# Designing a minibinder against a YlxR domain-containing protein

An arginine on one of the target's strands is the most distinctive feature of this site: a long, positively charged side chain with greasy neighbours close by and more lysines and arginines around it. The target is the YlxR domain-containing protein from unclassified Candidatus Arthromitus, and the binder is a minibinder of 66 residues.

Target sequence: MKAKGILIRKCIGCNERKNKNELIRICRTTSNSVEIDLTYKMEGRGAYICNNNLTCLNDSIKFNKISRALKVEIPSEIVTELQKRIDKF

Starting binder sequence: MILEVEIDGIRLRIYFDEYEDLTGIKSLDSQEIADKLYYFLSYHGYTYDGVLDFFDKYDNYTIYEL

Here is the predicted structure of the unmutated complex.
């Protein structure tokens, strides 16, 4: 029997552990670009935020949690895209 | 918290403190490999979820929370 991995991750905004399908993954790729990872499989350092709660995103921006988690400044266009995706959910 | 991982025939126990920071890696199969992995993961600041992401990229492993 082979387990395919643990599907639970922690939202950096609220610190709650949830299934990855309740979270959006933000990835600093190996080329140091920051991207929203819709596959959950992009190579690079990742951070997770609730996909249905703008409070989690807003707190993460206010306290610089995304940049700290990825160890890179997050481009404003990525922040805007995150807001759109979470707002549409 | 402790993760038990087997990959490429090497069994690893990966230890984390209450803040989810990496505190150690041990292996009865190869402590040399465990030490190299510990150095790499701790240098890059991997936390519990980061270690899970690290192993998610491989196809031939098992992982368990203890």
């Amino acid at each position: 029997m082979k387990a395919k991995g643990i599907l639970i991750r922690k939202c950096i905004g609220c610190n709650e552990r949830k299934n990855k399908n309740e979270l959006i993954r933000i990835c600093r790729t190996t080329s140091n670009s920051v991207e929203i990872d819709l596959t959950y499989k992009m190579e690079g350092r990742g951070a997770y935020i609730c996909n249905n709660n703008l409070t989690c995103l807003n707190d993460s921006i206010k306290f610089n949690k995304i940049s700290r988690a990825l160890k890179v400044e997050i481009p404003s266009e990525i922040v805007t895209e995150l807001q759109k995706r979470i707002d549409k959910f | 918290m402790i993760l038990e991982v087997e990959i490429d025939g090497i069994r690893l126990r990966i230890y984390f403190d209450e803040y989810e920071d990496l505190t150690g890696i041990k292996s009865l199969d190869s402590q040399e490999i465990a030490d190299k992995l510990y150095y790499f993961l701790s240098y890059h600041g991997y936390t519990y979820d980061g270690v899970l992401d690290f192993f998610d990229k491989y196809d031939n492993y098992t992982i368990y929370e203890l």

That arginine is the target's R9. In the starting model, the binder's second helix lays D49, L52, D53 and D56 against it. Nothing here was measured in a laboratory; the structures and the binding effects are all computational predictions.

Each step below puts one or two mutations into the working design, meaning the best design so far by prediction. If predicted binding improves, the changed version becomes the working design; otherwise the mutations are dropped. Try to guess each answer before reading it.

## L3I and D59W

Q: L3, on the binder's first strand, becomes I, a swap between two greasy side chains of equal size. D59, in the loop after helix 2, becomes W, trading a small acid for a large aromatic. What happens to predicted binding?

A: Predicted affinity falls, and the working design stays as it was. D59 had formed a salt bridge with the target's K4, while L3 only grazed I6. The model finds no reliable placement for the double mutant, so its new contacts are unknown. A likely factor is the lost negative charge opposite K4, though the pair was not separated.

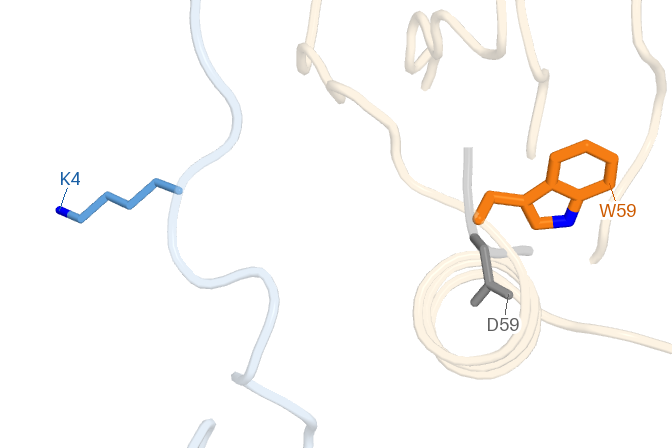
Close-up of D59W, with the old side chain gray, the new one orange and the target's K4 blue. Each close-up shows one of several predicted models, with close polar atoms joined by dashes; a bond that most other predictions lack is treated as absent in the text.

## Y61K

Q: Y61 sits in the loop just before the binder's last strand. What does replacing its aromatic ring with a lysine do?

A: This mutation is expected to hurt, so Y61 is kept. The tyrosine had lightly touched K2, A3, K4 and G5 of the target, and the mutant gives no trustworthy pose to compare. Putting a positive charge beside K2 and K4 probably causes repulsion.

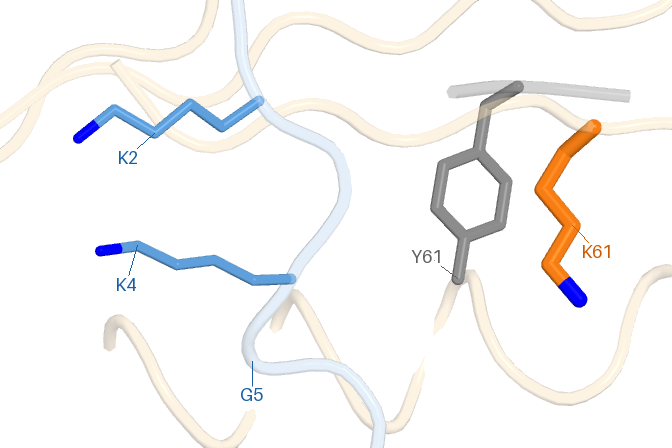
Close-up of Y61K, showing the target's K2, K4 and G5.

## Y46D and K57R

Q: Y46, in the loop between the binder's two helices, becomes the acid D. K57, at the end of helix 2, becomes R, keeping its positive charge. Which way does computed binding move?

A: Computed binding goes up, and both mutations enter the working design. Y46 had only brushed the target's R45; D46 forms salt bridges with R45 and K71. K57 had lightly touched E43; R57 packs against K41 and E43 and pairs its charge with E43. The new opposite-charge pairs plausibly help, but the step cannot say which mutation matters more.

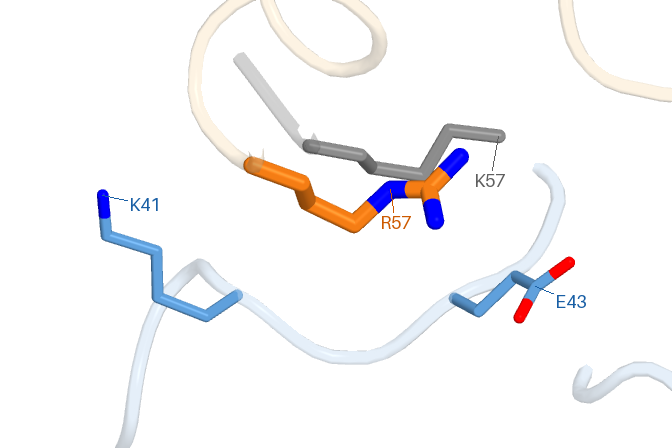
Close-up of K57R, showing the target's K41 and E43.

## D46N and Y48E

Q: The new D46 becomes N, similar in shape but uncharged. Y48, at the start of helix 2, becomes the acid E. Is the result a stronger or weaker binder?

A: It is expected to be a much weaker binder, and neither mutation is kept. D46 had bridged the target's R45 and K71, while Y48 had only a slight contact with R17. No dependable pose emerges for the mutant. Losing the charge at position 46 may contribute, but Y48E changed at the same time.

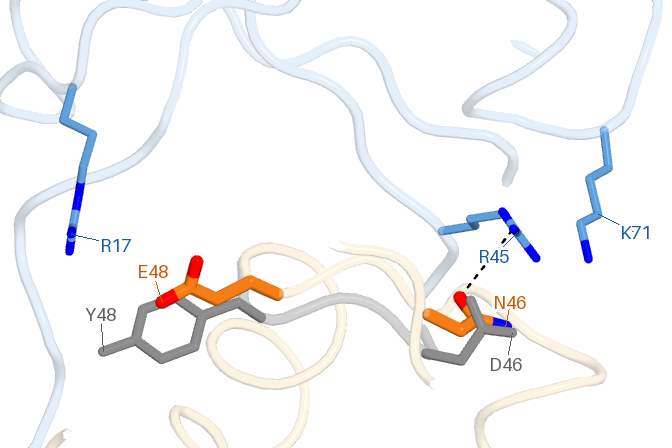
Close-up of D46N and Y48E, showing the target's R17, R45 and K71.

## R57Y

Q: R57, near the end of helix 2, becomes Y, which is still large but no longer charged. Can an aromatic ring take over here?

A: Predicted binding is far weaker, so R57 remains. The arginine had packed on the target's K41 and E43 and made a salt bridge with E43. The tyrosine version has no confidently modelled interface. Tyrosine cannot replace the positive charge facing E43, which is the probable cost.

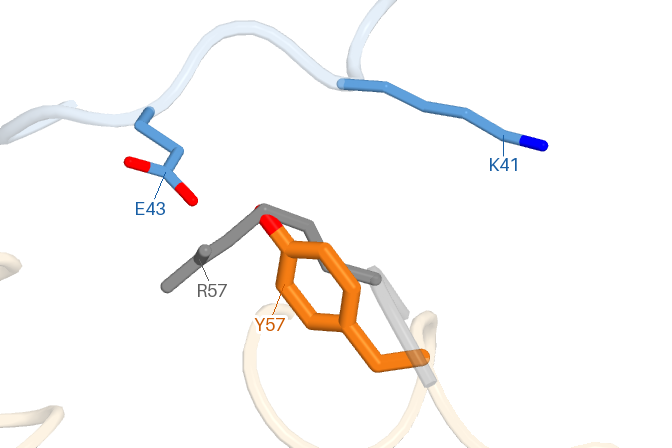
Close-up of R57Y, showing the target's K41 and E43.

## E20D and D56N

Q: E20, on the binder's third strand, becomes D, one carbon shorter with the same charge. D56, on helix 2, becomes N, close in size but neutral. How much does such a modest pair of changes matter?

A: Predicted affinity drops sharply, and the working design is unchanged. E20 had formed a salt bridge with the target's K10; D56 had paired with R9 and K20, and its backbone had hydrogen-bonded to K41. The mutant's pose is too uncertain to read. The missing charge at position 56 is a reasonable suspect, but the shorter acid at position 20 could also contribute.

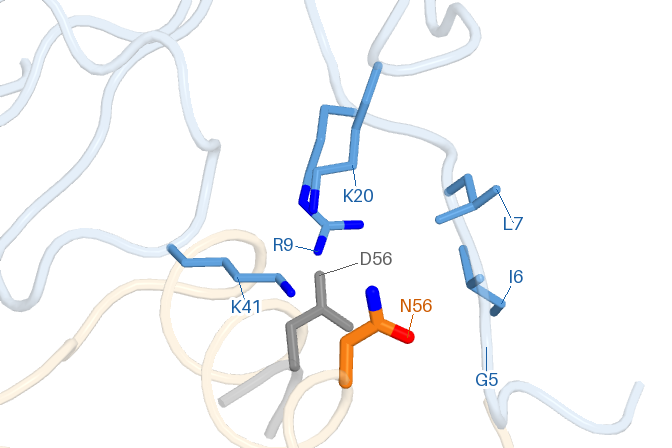
Close-up of D56N, showing the target's G5, I6, L7, R9, K20 and K41.

## Y48E and T62S

Q: Y48 on helix 2 again becomes E, now alongside T62S, which trims a methyl group from a residue on the last strand. Does the new pairing change the verdict on Y48E?

A: Computed binding goes down, and both mutations are dropped. Position 48 has a slight contact with the target's R17 before and after. T62 had grazed M1, K2 and A3, whereas S62 has no steady contact. These small differences do not really explain the result, particularly as an acid near R17 might have seemed favorable.

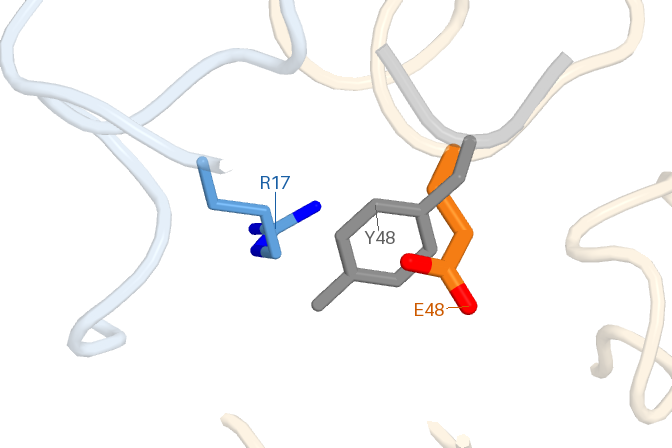
Close-up of Y48E, showing the target's R17.

## F40W and T62S

Q: T62S returns, this time with F40W, which enlarges an aromatic side chain on helix 1. What is the effect?

A: This pair is expected to help, and both mutations join the working design. F40 had only brushed the target's E43; W40 packs against it, and the binder's H44 now packs on T30. S62 keeps just a light touch on K2. The broader tryptophan surface may account for the gain, though T62S was not tested alone.

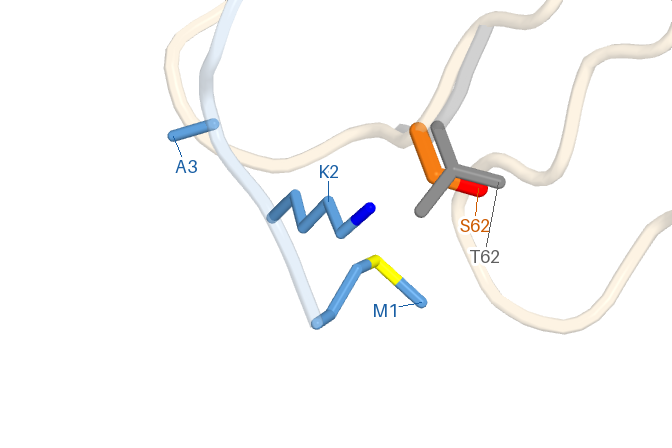
Close-up of T62S, showing the target's M1, K2 and A3.

## Y61V

Q: Y61, in the loop before the last strand, becomes V, a smaller and purely greasy residue. Is less bulk enough here?

A: Predicted binding is weaker, and Y61 stays. The tyrosine had packed on the target's G5, while V61 only skims A3. The binder's Y64 gains packing on M1, but H44 loses a backbone-to-backbone hydrogen bond with R45. Valine probably has too little surface to replace the ring.

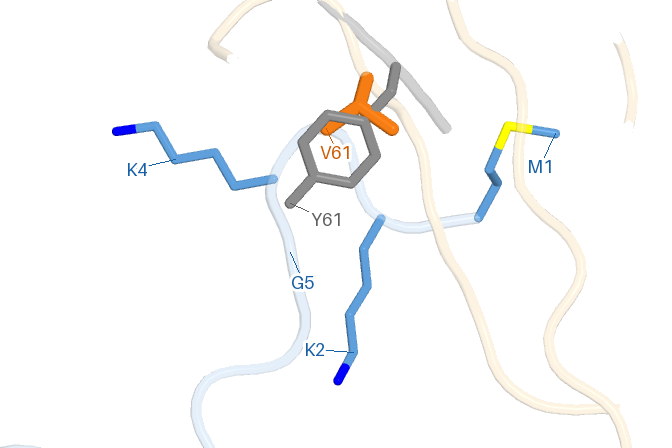
Close-up of Y61V, showing the target's M1, K2, K4 and G5.

## G50D

Q: G50, early in helix 2, has no side chain and no steady contact with the target. What does an aspartate add?

A: Predicted affinity rises, and D50 enters the working design. Its side chain hydrogen-bonds to the backbone of the target's G46. Elsewhere, R57 gains a hydrogen bond to the backbone of M42 but comes near the like-charged R25, W40 moves its packing from E43 to T30, and D46 loses its salt bridge with K71. The new polar contacts seem to outweigh the losses.

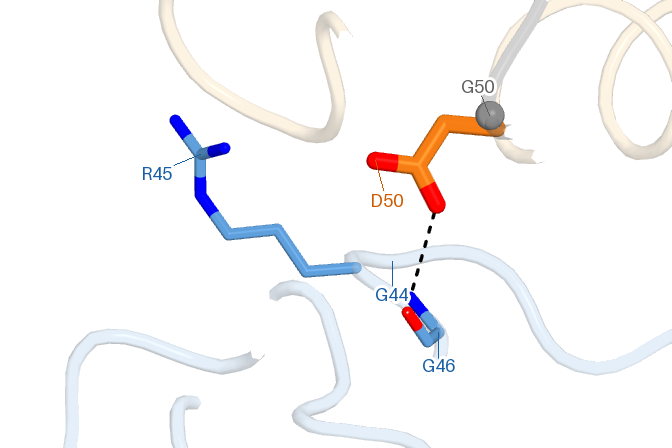
Close-up of G50D, showing the target's G44, R45 and G46.

## L52Y

Q: L52, in the middle of helix 2, becomes Y, which is larger and carries a hydroxyl group. Does the extra ring help?

A: It is expected to be a far weaker binder, so L52 is retained. The leucine had packed on the target's I6 and R9, and the tyrosine version yields no pose worth interpreting. The likeliest problem is that the bulkier side chain does not fit where leucine did.

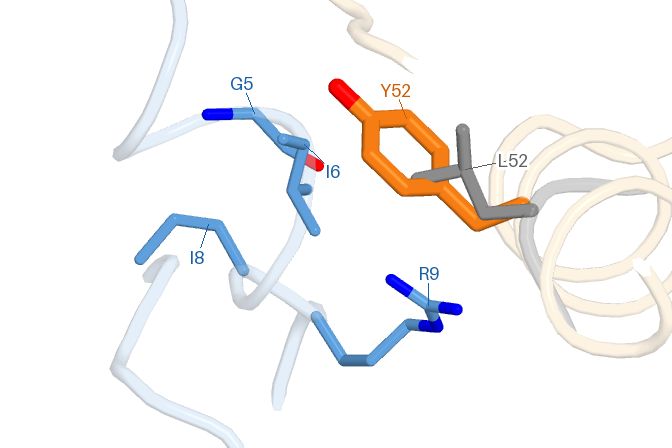
Close-up of L52Y, showing the target's G5, I6, I8 and R9.

## H44Q and D49L

Q: H44, at the end of helix 1, becomes Q, losing its ring. D49, on helix 2, becomes L, exchanging an acid for a greasy side chain. What follows?

A: Computed binding goes down by a wide margin, and neither mutation is kept. L49 still packs on the target's R9 but loses the hydrogen bond to K10's backbone and the salt bridge with R17. Q44 loses H44's packing on T30 and its backbone pairing with R45. Loss of the acid near R17 is a plausible cause, but the two mutations are not separated.

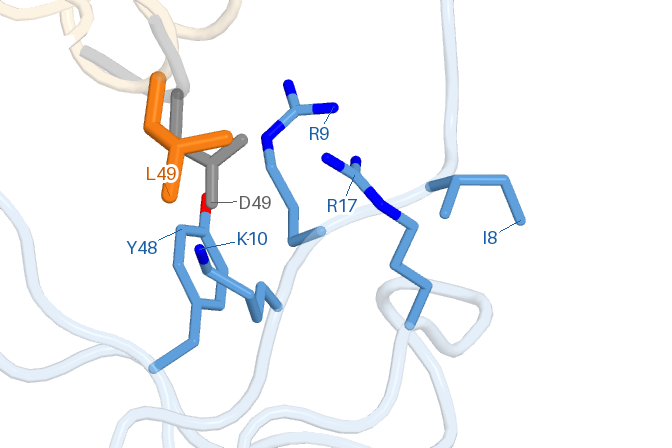
Close-up of D49L, showing the target's I8, R9, K10, R17 and Y48.

## Y19N and H44Y

Q: Y19, in a loop, becomes the smaller, polar N. H44 becomes Y, one ring in place of another. Where does predicted binding land?

A: Predicted binding is essentially unchanged, and the working design stays as it is. Position 19 has no steady contact with the target either way. Y44 keeps both the packing on T30 and the backbone-to-backbone hydrogen bond with R45, so an aromatic ring of either kind seems to suit this spot.

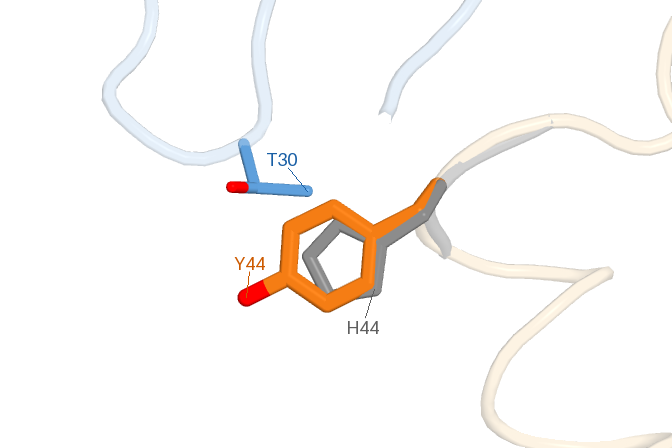
Close-up of H44Y, showing the target's T30.

## Y43T and D56I

Q: Y43, on helix 1, becomes the much smaller T. D56, on helix 2, becomes I, a greasy side chain in place of an acid. Can greasy contact replace charge?

A: Predicted affinity falls heavily, and both mutations are discarded. I56 does pack on the target's I6 and L7, but the salt bridges with R9 and K20 disappear. The whole pose shifts, W40 leaves T30, and the binder's D21 forms new salt bridges with R45 and K71. The new contacts evidently do not compensate in the model; the lost acid is a likely factor, with Y43T a possible contributor.

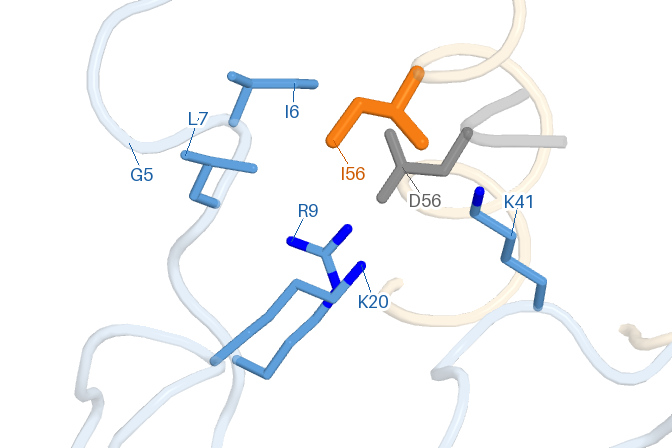
Close-up of D56I, showing the target's G5, I6, L7, R9, K20 and K41.

## W40N and L52G

Q: W40, on helix 1, becomes the small, polar N, and L52, on helix 2, becomes G, with no side chain at all. What do these two trims cost?

A: The pair is expected to hurt badly, and the working design keeps W40 and L52. The tryptophan had packed on the target's T30, and the leucine on I6 and R9. The model cannot place the mutant with confidence. Removing so much greasy surface probably weakens the interface, in shares that cannot be assigned.

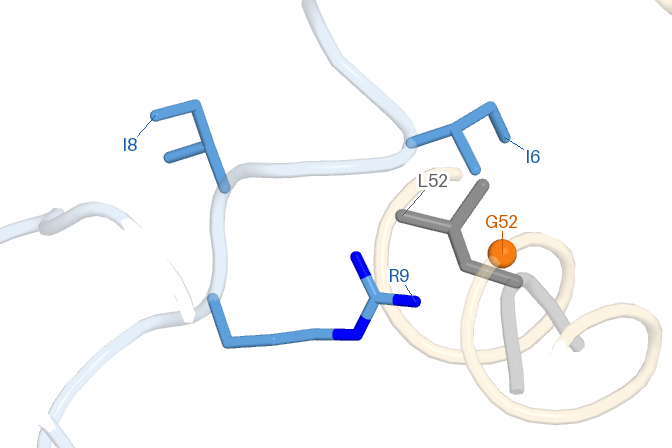
Close-up of L52G, showing the target's I6, I8 and R9.

## Y48R and E65D

Q: Y48, on helix 2, becomes the positively charged R. E65, on the last strand, becomes D, a shorter acid. Is the target likely to tolerate this?

A: Predicted binding is much weaker, and neither mutation is carried forward. R48 lies close to the target's R17, which has the same charge, and D49 loses its salt bridge with R17. D65 loses E65's packing on I6. Repulsion at R17 fits the drop, though E65D may add to it.

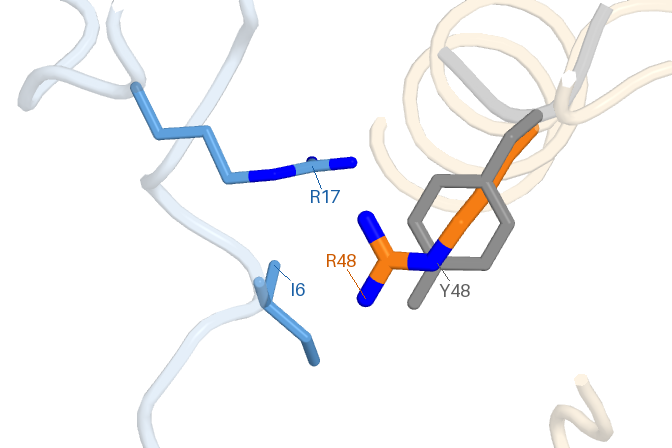
Close-up of Y48R, showing the target's I6 and R17.

## D49Y and D53Y

Q: Two acids on helix 2, D49 and D53, both become Y. Can two aromatic rings do their work?

A: Computed binding plunges, and both acids stay. D49 had packed on the target's R9, hydrogen-bonded to K10's backbone and bridged R17; D53 had paired with R9 and R25 and contacted Y48. The mutant has no pose to rely on. Removing two negative charges from such a positive area is the probable reason.

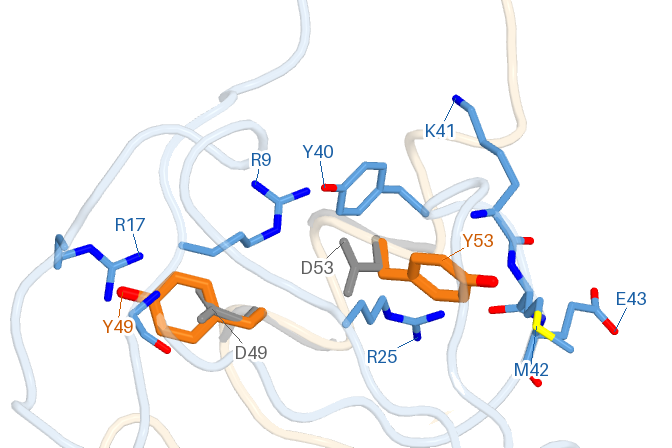
Close-up of D49Y and D53Y, laid onto the earlier design's pose, showing the target's R9, K10, R17, R25, Y40, K41, M42 and E43.

## E20Q and Y61W

Q: E20, on the third strand, becomes Q, its neutral counterpart. Y61, in the loop, becomes W, a larger aromatic. Does either position have room to vary?

A: The double mutant is expected to be a far weaker binder, so the working design stands. E20 had formed salt bridges with the target's K10 and R17; Q20 only grazes K10. Y61 had packed on A3 and G5, while W61 finds no steady contact. The pose also shifts. Losing the charge at position 20 could explain part of this, but the larger ring cannot be excluded.

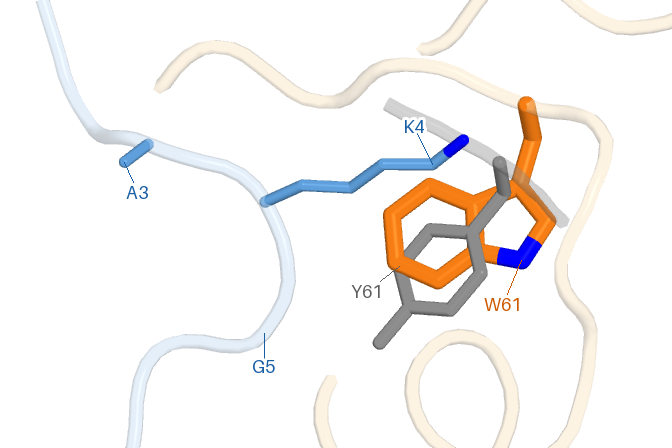
Close-up of Y61W, showing the target's A3, K4 and G5.

## D56I and R57F

Q: Neighbours D56 and R57, at the end of helix 2, become I and F, so an acid and a base both turn greasy. What does the model predict?

A: Predicted affinity falls steeply, and neither mutation is kept. D56 had paired with the target's R9 and K20, and R57 with E43, alongside packing on K41 and a hydrogen bond to M42's backbone. No confident pose replaces them. Two charged partners vanish together, which probably explains much of the loss.

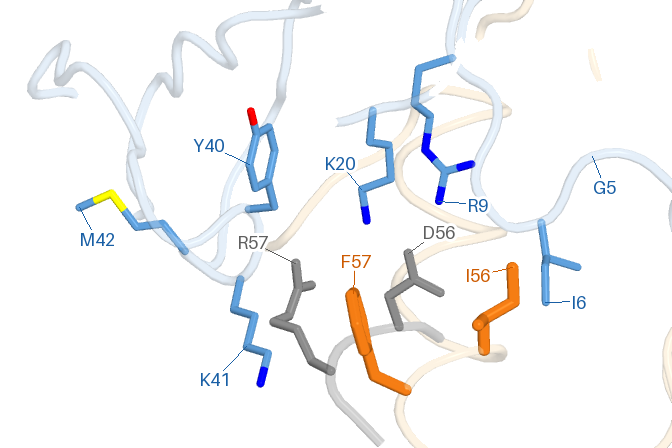
Close-up of D56I and R57F, showing the target's G5, I6, R9, K20, Y40, K41 and M42.

## The best design

The working design now stands as the overall best. It carries F40W, Y46D, G50D, K57R and T62S, and it is predicted to bind far more strongly than the starting design.

Final binder sequence: MILEVEIDGIRLRIYFDEYEDLTGIKSLDSQEIADKLYYWLSYHGDTYDDVLDFFDRYDNYSIYEL

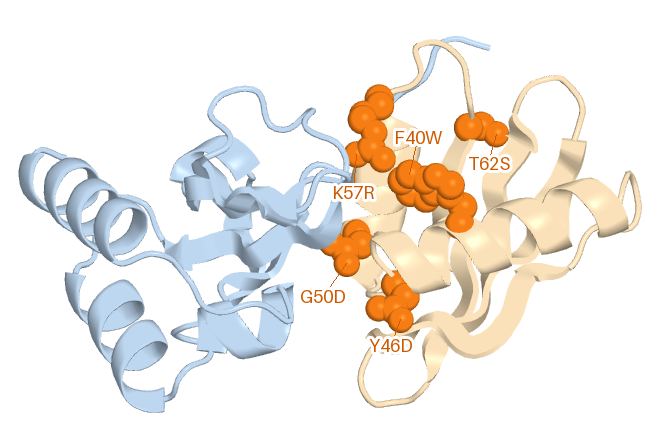
The whole final complex, with the target pale blue, the binder pale orange and the side chains that differ from the start shown as orange spheres.

## What this target wants from a binder

The predictions favor acids facing the target's positive patch. On helix 2, D49, D53 and D56 serve R9 and its neighbours K10, R17, K20 and R25. Every replacement tried there goes with a sharp predicted loss, though always in a pair. E20 follows the same pattern: even a shorter acid appears in a losing pair. D46, facing R45, has similar but shared support, while D50, which reaches G46's backbone, is backed by a step of its own.

Between those acids, position 52 favors leucine against I6 and R9: tyrosine alone is predicted to do much worse, and glycine fails in a pair. Position 57 favors arginine, since E43 offers a rare negative partner; tyrosine alone costs a great deal.

Aromatic residues suit the edges. Y61 is preferred over lysine or valine, each tested alone, and W fares no better in a pair. Position 44 accepts H or Y beside T30, and W40 appears useful, though only paired mutations tested it.

What to avoid is extra positive charge near K2, K4 or R17, and greasy replacements for the acids around R9. Two points remain open. Y48 resists change more than its light contacts explain, and T62S appears in both a losing and a winning pair, so its own effect is unknown.